A nanobody against a DUF3224 domain-containing protein

The starting design was a nanobody that sat across several strands and neighbouring loops of its target, a DUF3224 domain-containing protein from the Terrabacteria group. All structures here were predicted, and every binding outcome was computed from them rather than measured.

Target: MSVKASGTFDVTGWDEQAKDTRPDGTVVTRVRVTKTFHGDLAGTSVTEIQTVTTAAGPTAYVGVECFEGTLHGRKGTFVLQHSAGNDAAGEEWLRWQIVSTSGTGALAGLHGEGQITVDGDGRHFYALDYELP

Starting binder: QVQLVESGGGMVQPGGSLRLSCAASGFAIFFYAMSWVRRAPGKGPEWVSTIRGKRGTINYADSVKGRFTISRDNAKNTLYLQMNSLKPEDTALYYCAARDFLRPDTHWGQGTQVTVSS

Here is the predicted structure of the unmutated complex.
Amino acid sequence: MSVKASGTFDVTGWDEQAKDTRPDGTVVTRVRVTKTFHGDLAGTSVTEIQTVTTAAGPTAYVGVECFEGTLHGRKGTFVLQHSAGNDAAGEEWLRWQIVSTSGTGALAGLHGEGQITVDGDGRHFYALDYELP
Amino acid sequence: QVQLVESGGGMVQPGGSLRLSCAASGFAIFFYAMSWVRRAPGKGPEWVSTIRGKRGTINYADSVKGRFTISRDNAKNTLYLQMNSLKPEDTALYYCAARDFLRPDTHWGQGTQVTVSS
Repeated sequence: MSVKASGTFDVTGWDEQAKDTRPDGTVVTRVRVTKTFHGDLAGTSVTEIQTVTTAAGPTAYVGVECFEGTLHGRKGTFVLQHSAGNDAAGEEWLRWQIVSTSGTGALAGLHGEGQITVDGDGRHFYALDYELP
Repeated sequence: QVQLVESGGGMVQPGGSLRLSCAASGFAIFFYAMSWVRRAPGKGPEWVSTIRGKRGTINYADSVKGRFTISRDNAKNTLYLQMNSLKPEDTALYYCAARDFLRPDTHWGQGTQVTVSS
């Protein structure tokens, strides 16, 4: 039985760790990203991502996001796969999926996936569909 | 170097029209969320409109719906705001803003003044 969780988050840090510029002008950057979550998720995450910025414009990133805090008041940690990008036609895509068996504490057995959206004034909203045994 | 330069502001009587332009350089606006934000005298910033993505998804603040039209010309790398039926409360410094899909920061122009008075 799936449960919905929603809220907002702030990006609280964007720490570039390493940068590699390829001969074609593609830039690959490793970044440590921090967030603070509000709403049904309350807590923080750290995401280690690699980003790709191309000379023609399209970008993408892929990473591992480690959350610590509460989900609907249940305390624990869990890990998400997090990737997103756009293509040459400008279509955006995003995948935000809980890594199976990564939940700890009251979140043991957590699985599910979610979405992140940004409104017109730049605020980040999330929605997570999850299950607990 | 990312740069945004607004133009087209001026004085106009209530009920009049103006068209603002924002010329972008250093990046392709097609891949950004492009916005107009205004700051009235003595007030904080107020978001006006955003256009983004392949389909040119558009959003407006309620205060301007039906009167303002955001558009872009990707070939000229230029963002526009057509302002019709202007009211004195539209008087403000209008900024062009660009949000990268990837990074959390916003790039701003210097702004162009719009004054609506008799």

Numbering is sequential along each chain, with no antibody scheme. The binder's F30 and F31 in CDR1 and K54 in CDR2 lay against the target's A88 to E91 stretch. Its framework W47, CDR2 T50 and CDR3 R99 hydrogen-bonded to the backbone of target G120. Further along CDR3, F101 to P104 covered the strands around target W14 and Y61.

The first variant changed R to Y at position 99, where arginine had bonded to the backbone of target D119 and G120 and touched G122. It was predicted to bind worse, with no reliable placement. Tyrosine probably could not reproduce arginine's multiple hydrogen bonds.

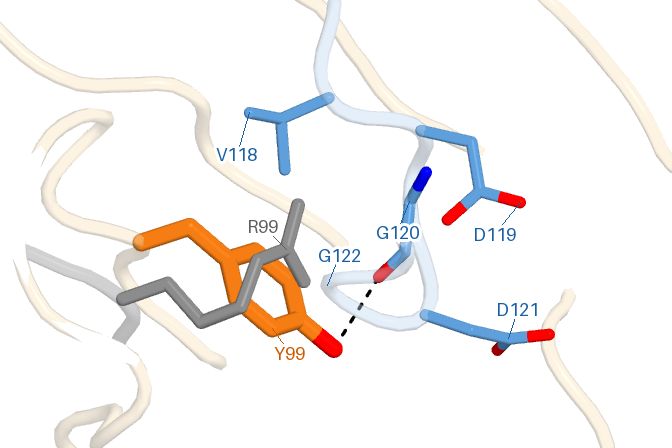
R to Y at 99 near target V118 to G122, with the old side chain gray, the new orange and target residues blue. Dashes in these pictures mark polar contacts in a single prediction; the text counts only contacts that most of the models share.

Next came F to W at position 31, G to S at 53 and R to K at 99. F31 had rested on target G57, P58 and A88, G53 had grazed G90, and R99 had held the G120 loop. Predicted affinity was lower and the pose uncertain, so no single substitution could be blamed.

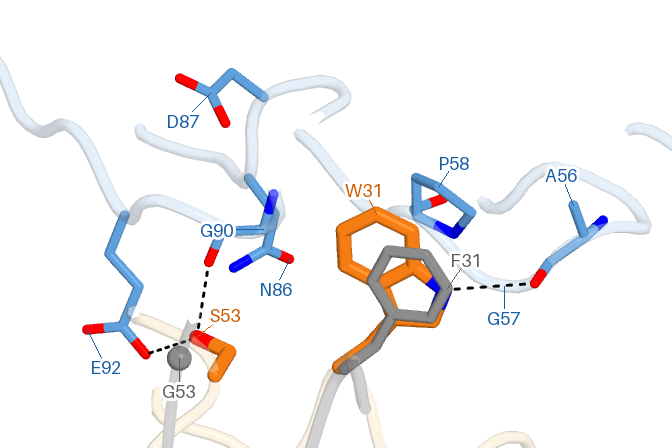
F to W at 31 and G to S at 53, near target G57, P58 and G90.

G to S at position 53 was then paired with S to L at 35. The old residues had only brushed target G90 and G120, respectively. The pair was predicted to be tolerated, and the start remained the incumbent. Both new side chains stayed marginal, which may explain the lack of change.

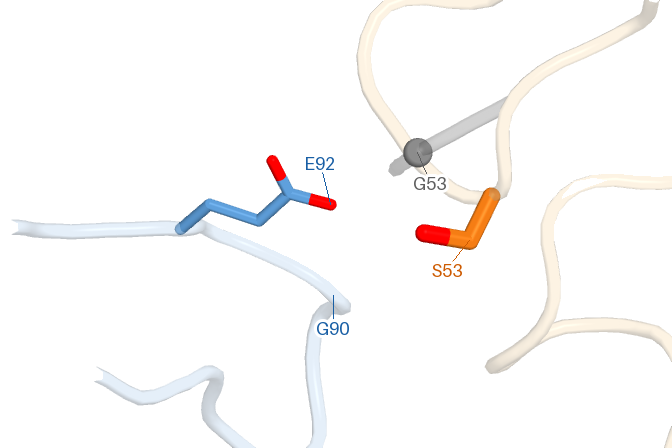
G to S at 53 beside target G90 and E92.

A to W at position 33 replaced a CDR1 alanine with no lasting target contact. This was predicted to be advantageous and was carried forward. The tryptophan lay against target E92 and V118 and hydrogen-bonded to E92, probably filling space that alanine had left empty.

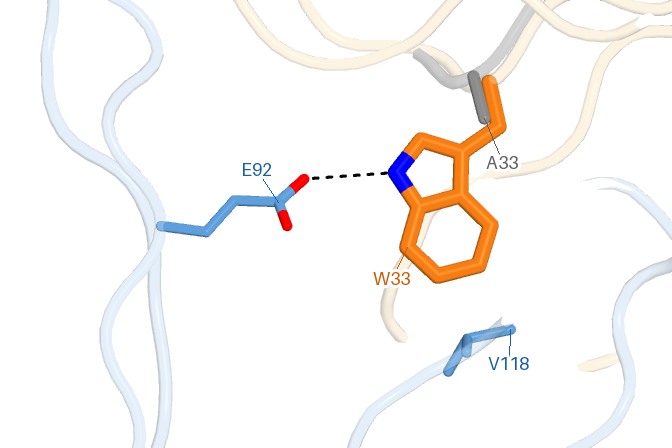
A to W at 33 with target E92 and V118.

The following variant combined W to Y at position 33, R to Y at 99 and F to Y at 101. In the incumbent, W33 engaged target E92 and V118, R99 only skimmed V118 and H124, and F101 covered G85 and N86. It was a far poorer predicted binder. Without a dependable pose, the three effects could not be separated.

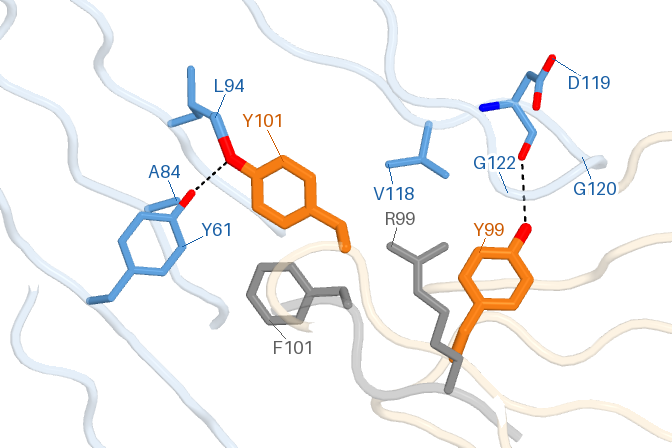
F to Y at 101 and R to Y at 99, near target Y61, A84 and V118.

T to V at position 50 came with R to I at 52. These binder residues had hydrogen-bonded to the backbone of target G120 and V118, respectively. The pair was predicted to destabilize the complex greatly, and no clear pose emerged. Neither new side chain can form hydrogen bonds, a plausible cause.

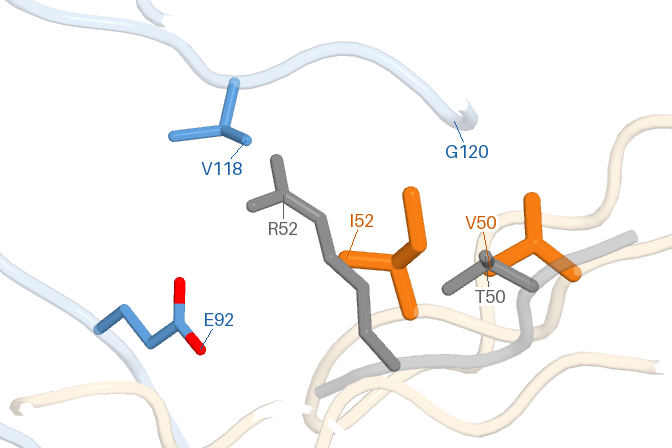
T to V at 50 and R to I at 52, near target E92, V118 and G120.

R to K at position 55 altered a CDR2 residue salt-bridged to target E91. Predicted affinity hardly moved, and the incumbent stayed. The lysine made no steady contact, while binder K54 settled against E91, suggesting that the bridge was dispensable.

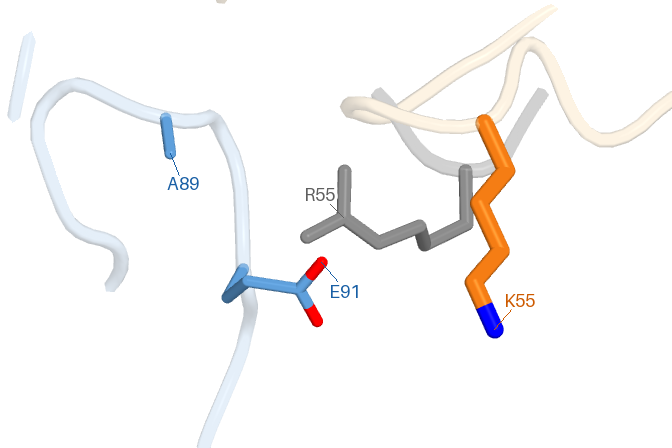
R to K at 55 near target A89 and E91.

Another variant made W to L at position 33, T to Q at 50 and R to G at 55, residues that had bonded to target E92, G120 and E91 in that order. It was predicted to bind much worse and could not be placed reliably. Since the E91 bridge had seemed dispensable, suspicion fell more on 33 and 50, though glycine might also have loosened CDR2.

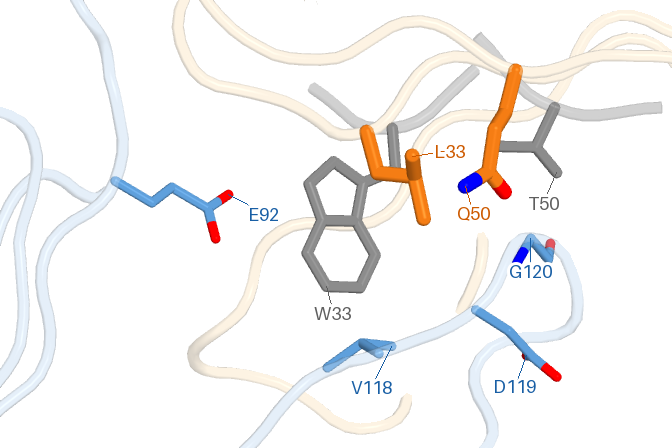
W to L at 33 and T to Q at 50, near target E92, V118 and G120.

R to G at position 103 removed a side chain that lay on target W14 and formed a salt bridge with E16. The substitution was predicted to be damaging, leaving the pose in doubt. Lost contacts and a more flexible CDR3 were both likely contributors.

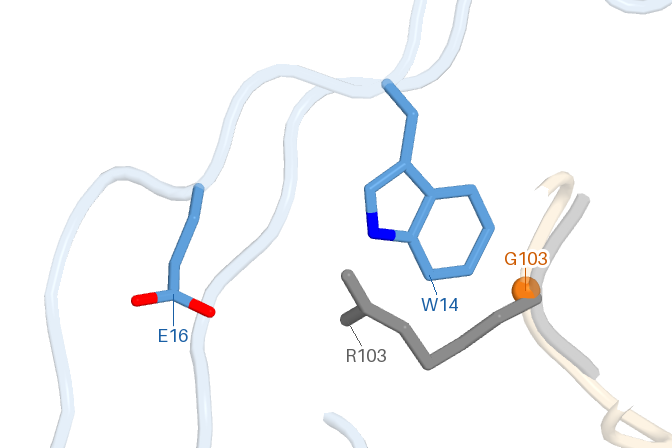
R to G at 103 beside target W14 and E16.

Then came F to L at position 30, W to I at 33 and D to E at 105. F30 had touched target A89 and G90, W33 had engaged E92 and V118, and D105 had no regular partner. Predicted binding was about the same, so the incumbent stood. L30 kept its predecessor's contacts and I33 kept V118, although binder W47 and T50 lost their bonds to target G120. Packing on V118 may have mattered more than bonding to E92.

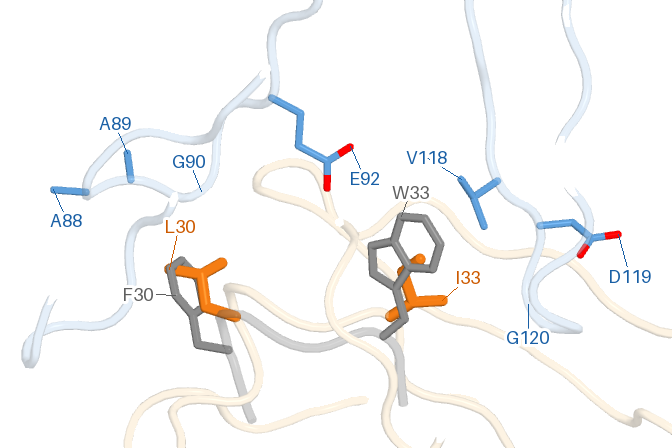
F to L at 30 and W to I at 33, near target A89, G90, E92 and V118.

D to R at position 100 reversed the charge of a CDR3 residue without steady target contact. Predicted affinity was higher, making this the incumbent. The arginine packed against target T53 and T59 and hydrogen-bonded to the backbone of T54 and G57. Its length and donor groups probably let it use carbonyls that aspartate could not.

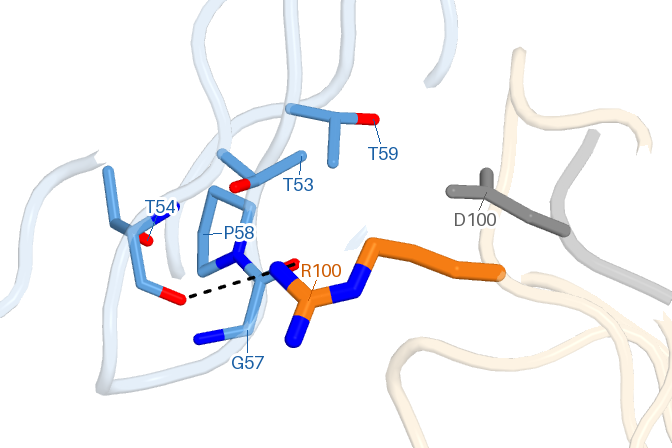
D to R at 100 with target T53, T54, G57 and T59.

R to Y at position 99 was tried again, now replacing an arginine that merely grazed target V118. The result was a much poorer predicted binder with no trustworthy pose. So faint a contact did not explain so large a loss.

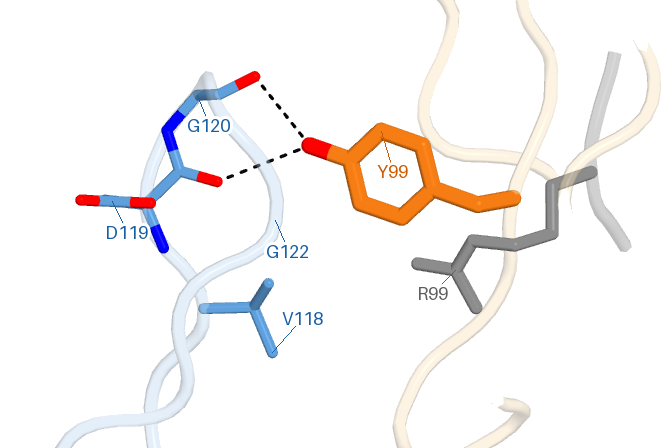
R to Y at 99 near target V118, D119, G120 and G122.

R to Y at position 103 accompanied P to D at 104. The arginine had contacted target E16 and T53, and the proline W14. Predicted affinity fell. The binder shifted, its tyrosine touching target F9, W14 and Y61 and bonding to K35, E65 and H82, while the aspartate scarcely reached W14. These new contacts apparently did not repay the loss of the salt bridge or the proline.

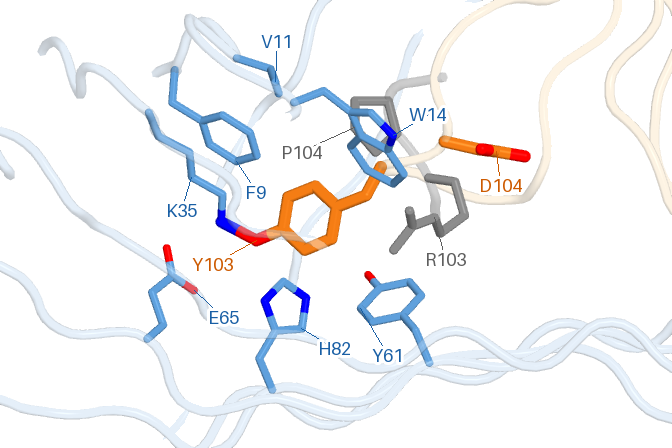
R to Y at 103 and P to D at 104 near target W14, K35, E65 and H82, with the old binder laid onto the new pose.

The next variant joined F to L at position 30, T to I at 57 and R to I at 103. F30 had rested on target A89 and G90, T57 had no stable contact, and R103 had reached E16 and T53. Together they were predicted to stabilize the complex, and all were kept. L30 held the same contacts, I57 stayed free, and I103 lay across target T51, T53 and T59, while binder R52 switched to a salt bridge with target E92. The threonine methyl groups may have suited isoleucine, but its contribution was not isolated.

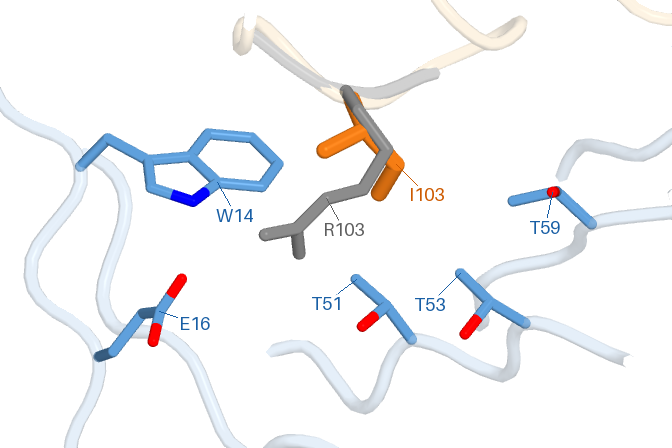
R to I at 103 among target E16, T51, T53 and T59.

R to W at position 52 replaced the arginine now paired with target E92. This variant was predicted to bind worse. The tryptophan leaned on target G120 instead, probably a poor exchange for a charged hydrogen-bond donor.

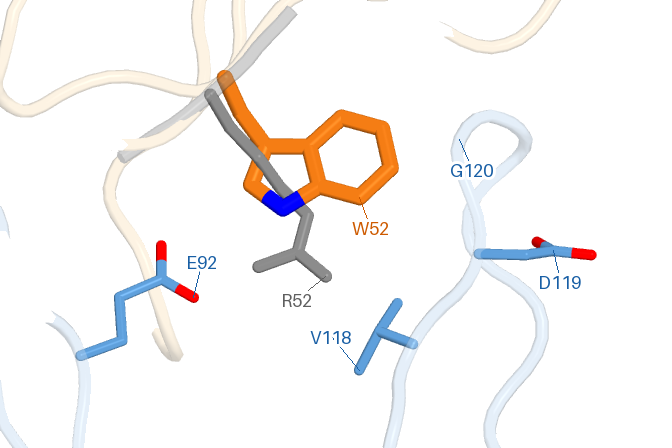
R to W at 52 near target E92, V118 and G120.

R to E at position 100 changed a residue that touched target T53 and bonded to G57 and T59. The substitution was predicted to be damaging. Glutamate only just reached T53, and binder I103 left the threonines for target W14. A carboxylate cannot donate hydrogen bonds to backbone carbonyls, which likely contributed.

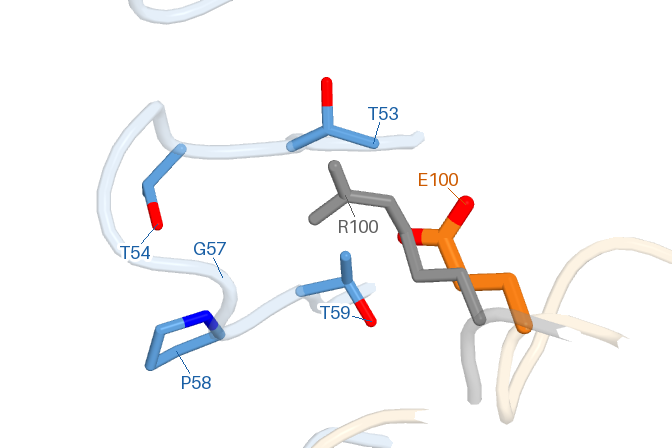
R to E at 100 near target T53, G57 and T59.

I to T at position 58 came with I to R at 103. I58 had no consistent contact, whereas I103 had covered target T51, T53 and T59. This was a better predicted binder and became the incumbent. R103 regained its salt bridge to target E16, and binder R52 returned to the backbone of target V118. T58 made no steady contact, but an indirect effect could not be excluded, so neither residue at 103 was shown to be superior.

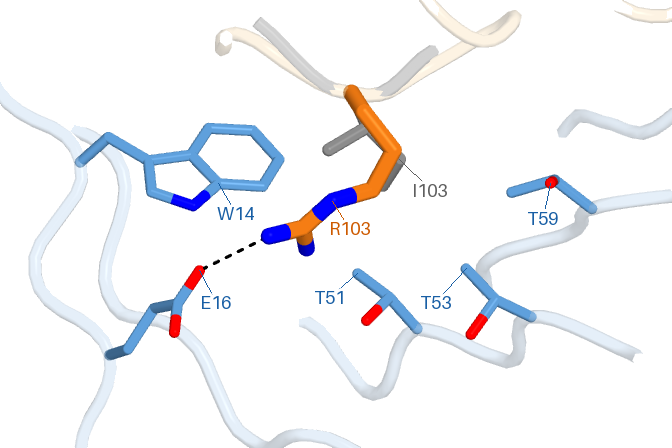
I to R at 103 among target W14, E16, T53 and T59.

That variant was the best overall, with a confidently modelled interface and far higher predicted affinity than the start. It carried F to L at 30, A to W at 33, T to I at 57, I to T at 58 and D to R at 100.

Final binder: QVQLVESGGGMVQPGGSLRLSCAASGFAILFYWMSWVRRAPGKGPEWVSTIRGKRGITNYADSVKGRFTISRDNAKNTLYLQMNSLKPEDTALYYCAARRFLRPDTHWGQGTQVTVSS

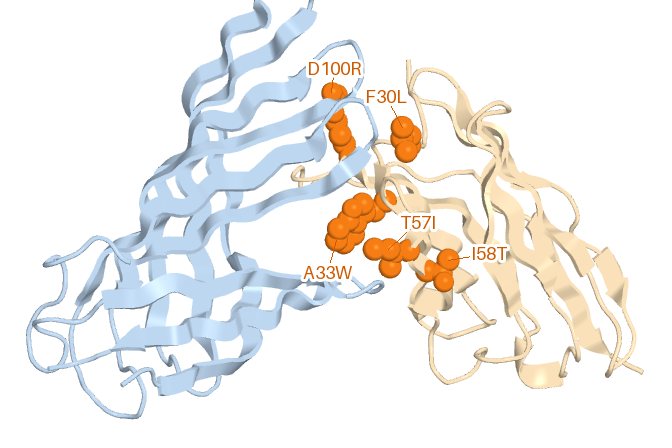
The final complex, with the target pale blue, the binder pale orange and side chains that differ from the start as orange spheres.

Against this target, the predictions favored a bulky side chain at binder position 33 against target V118, with tryptophan best supported, and arginine at 100 to reach the backbone at target T54 and G57. They also favored hydrogen-bond donors, T50 and R52, facing the target's V118 to G120 stretch, and arginine over tyrosine at 99 despite its sparse contacts. Position 103 suited arginine toward target E16 or isoleucine on the threonines. Binder F31, F101, L102 and P104 supplied nonpolar packing, though none was tested alone, while 30 accepted leucine and 55 lysine. The predictions disfavored acidic residues at 100, tryptophan at 52, glycine at 103, tyrosine at 103 combined with aspartate at 104, and nonpolar side chains at both 50 and 52.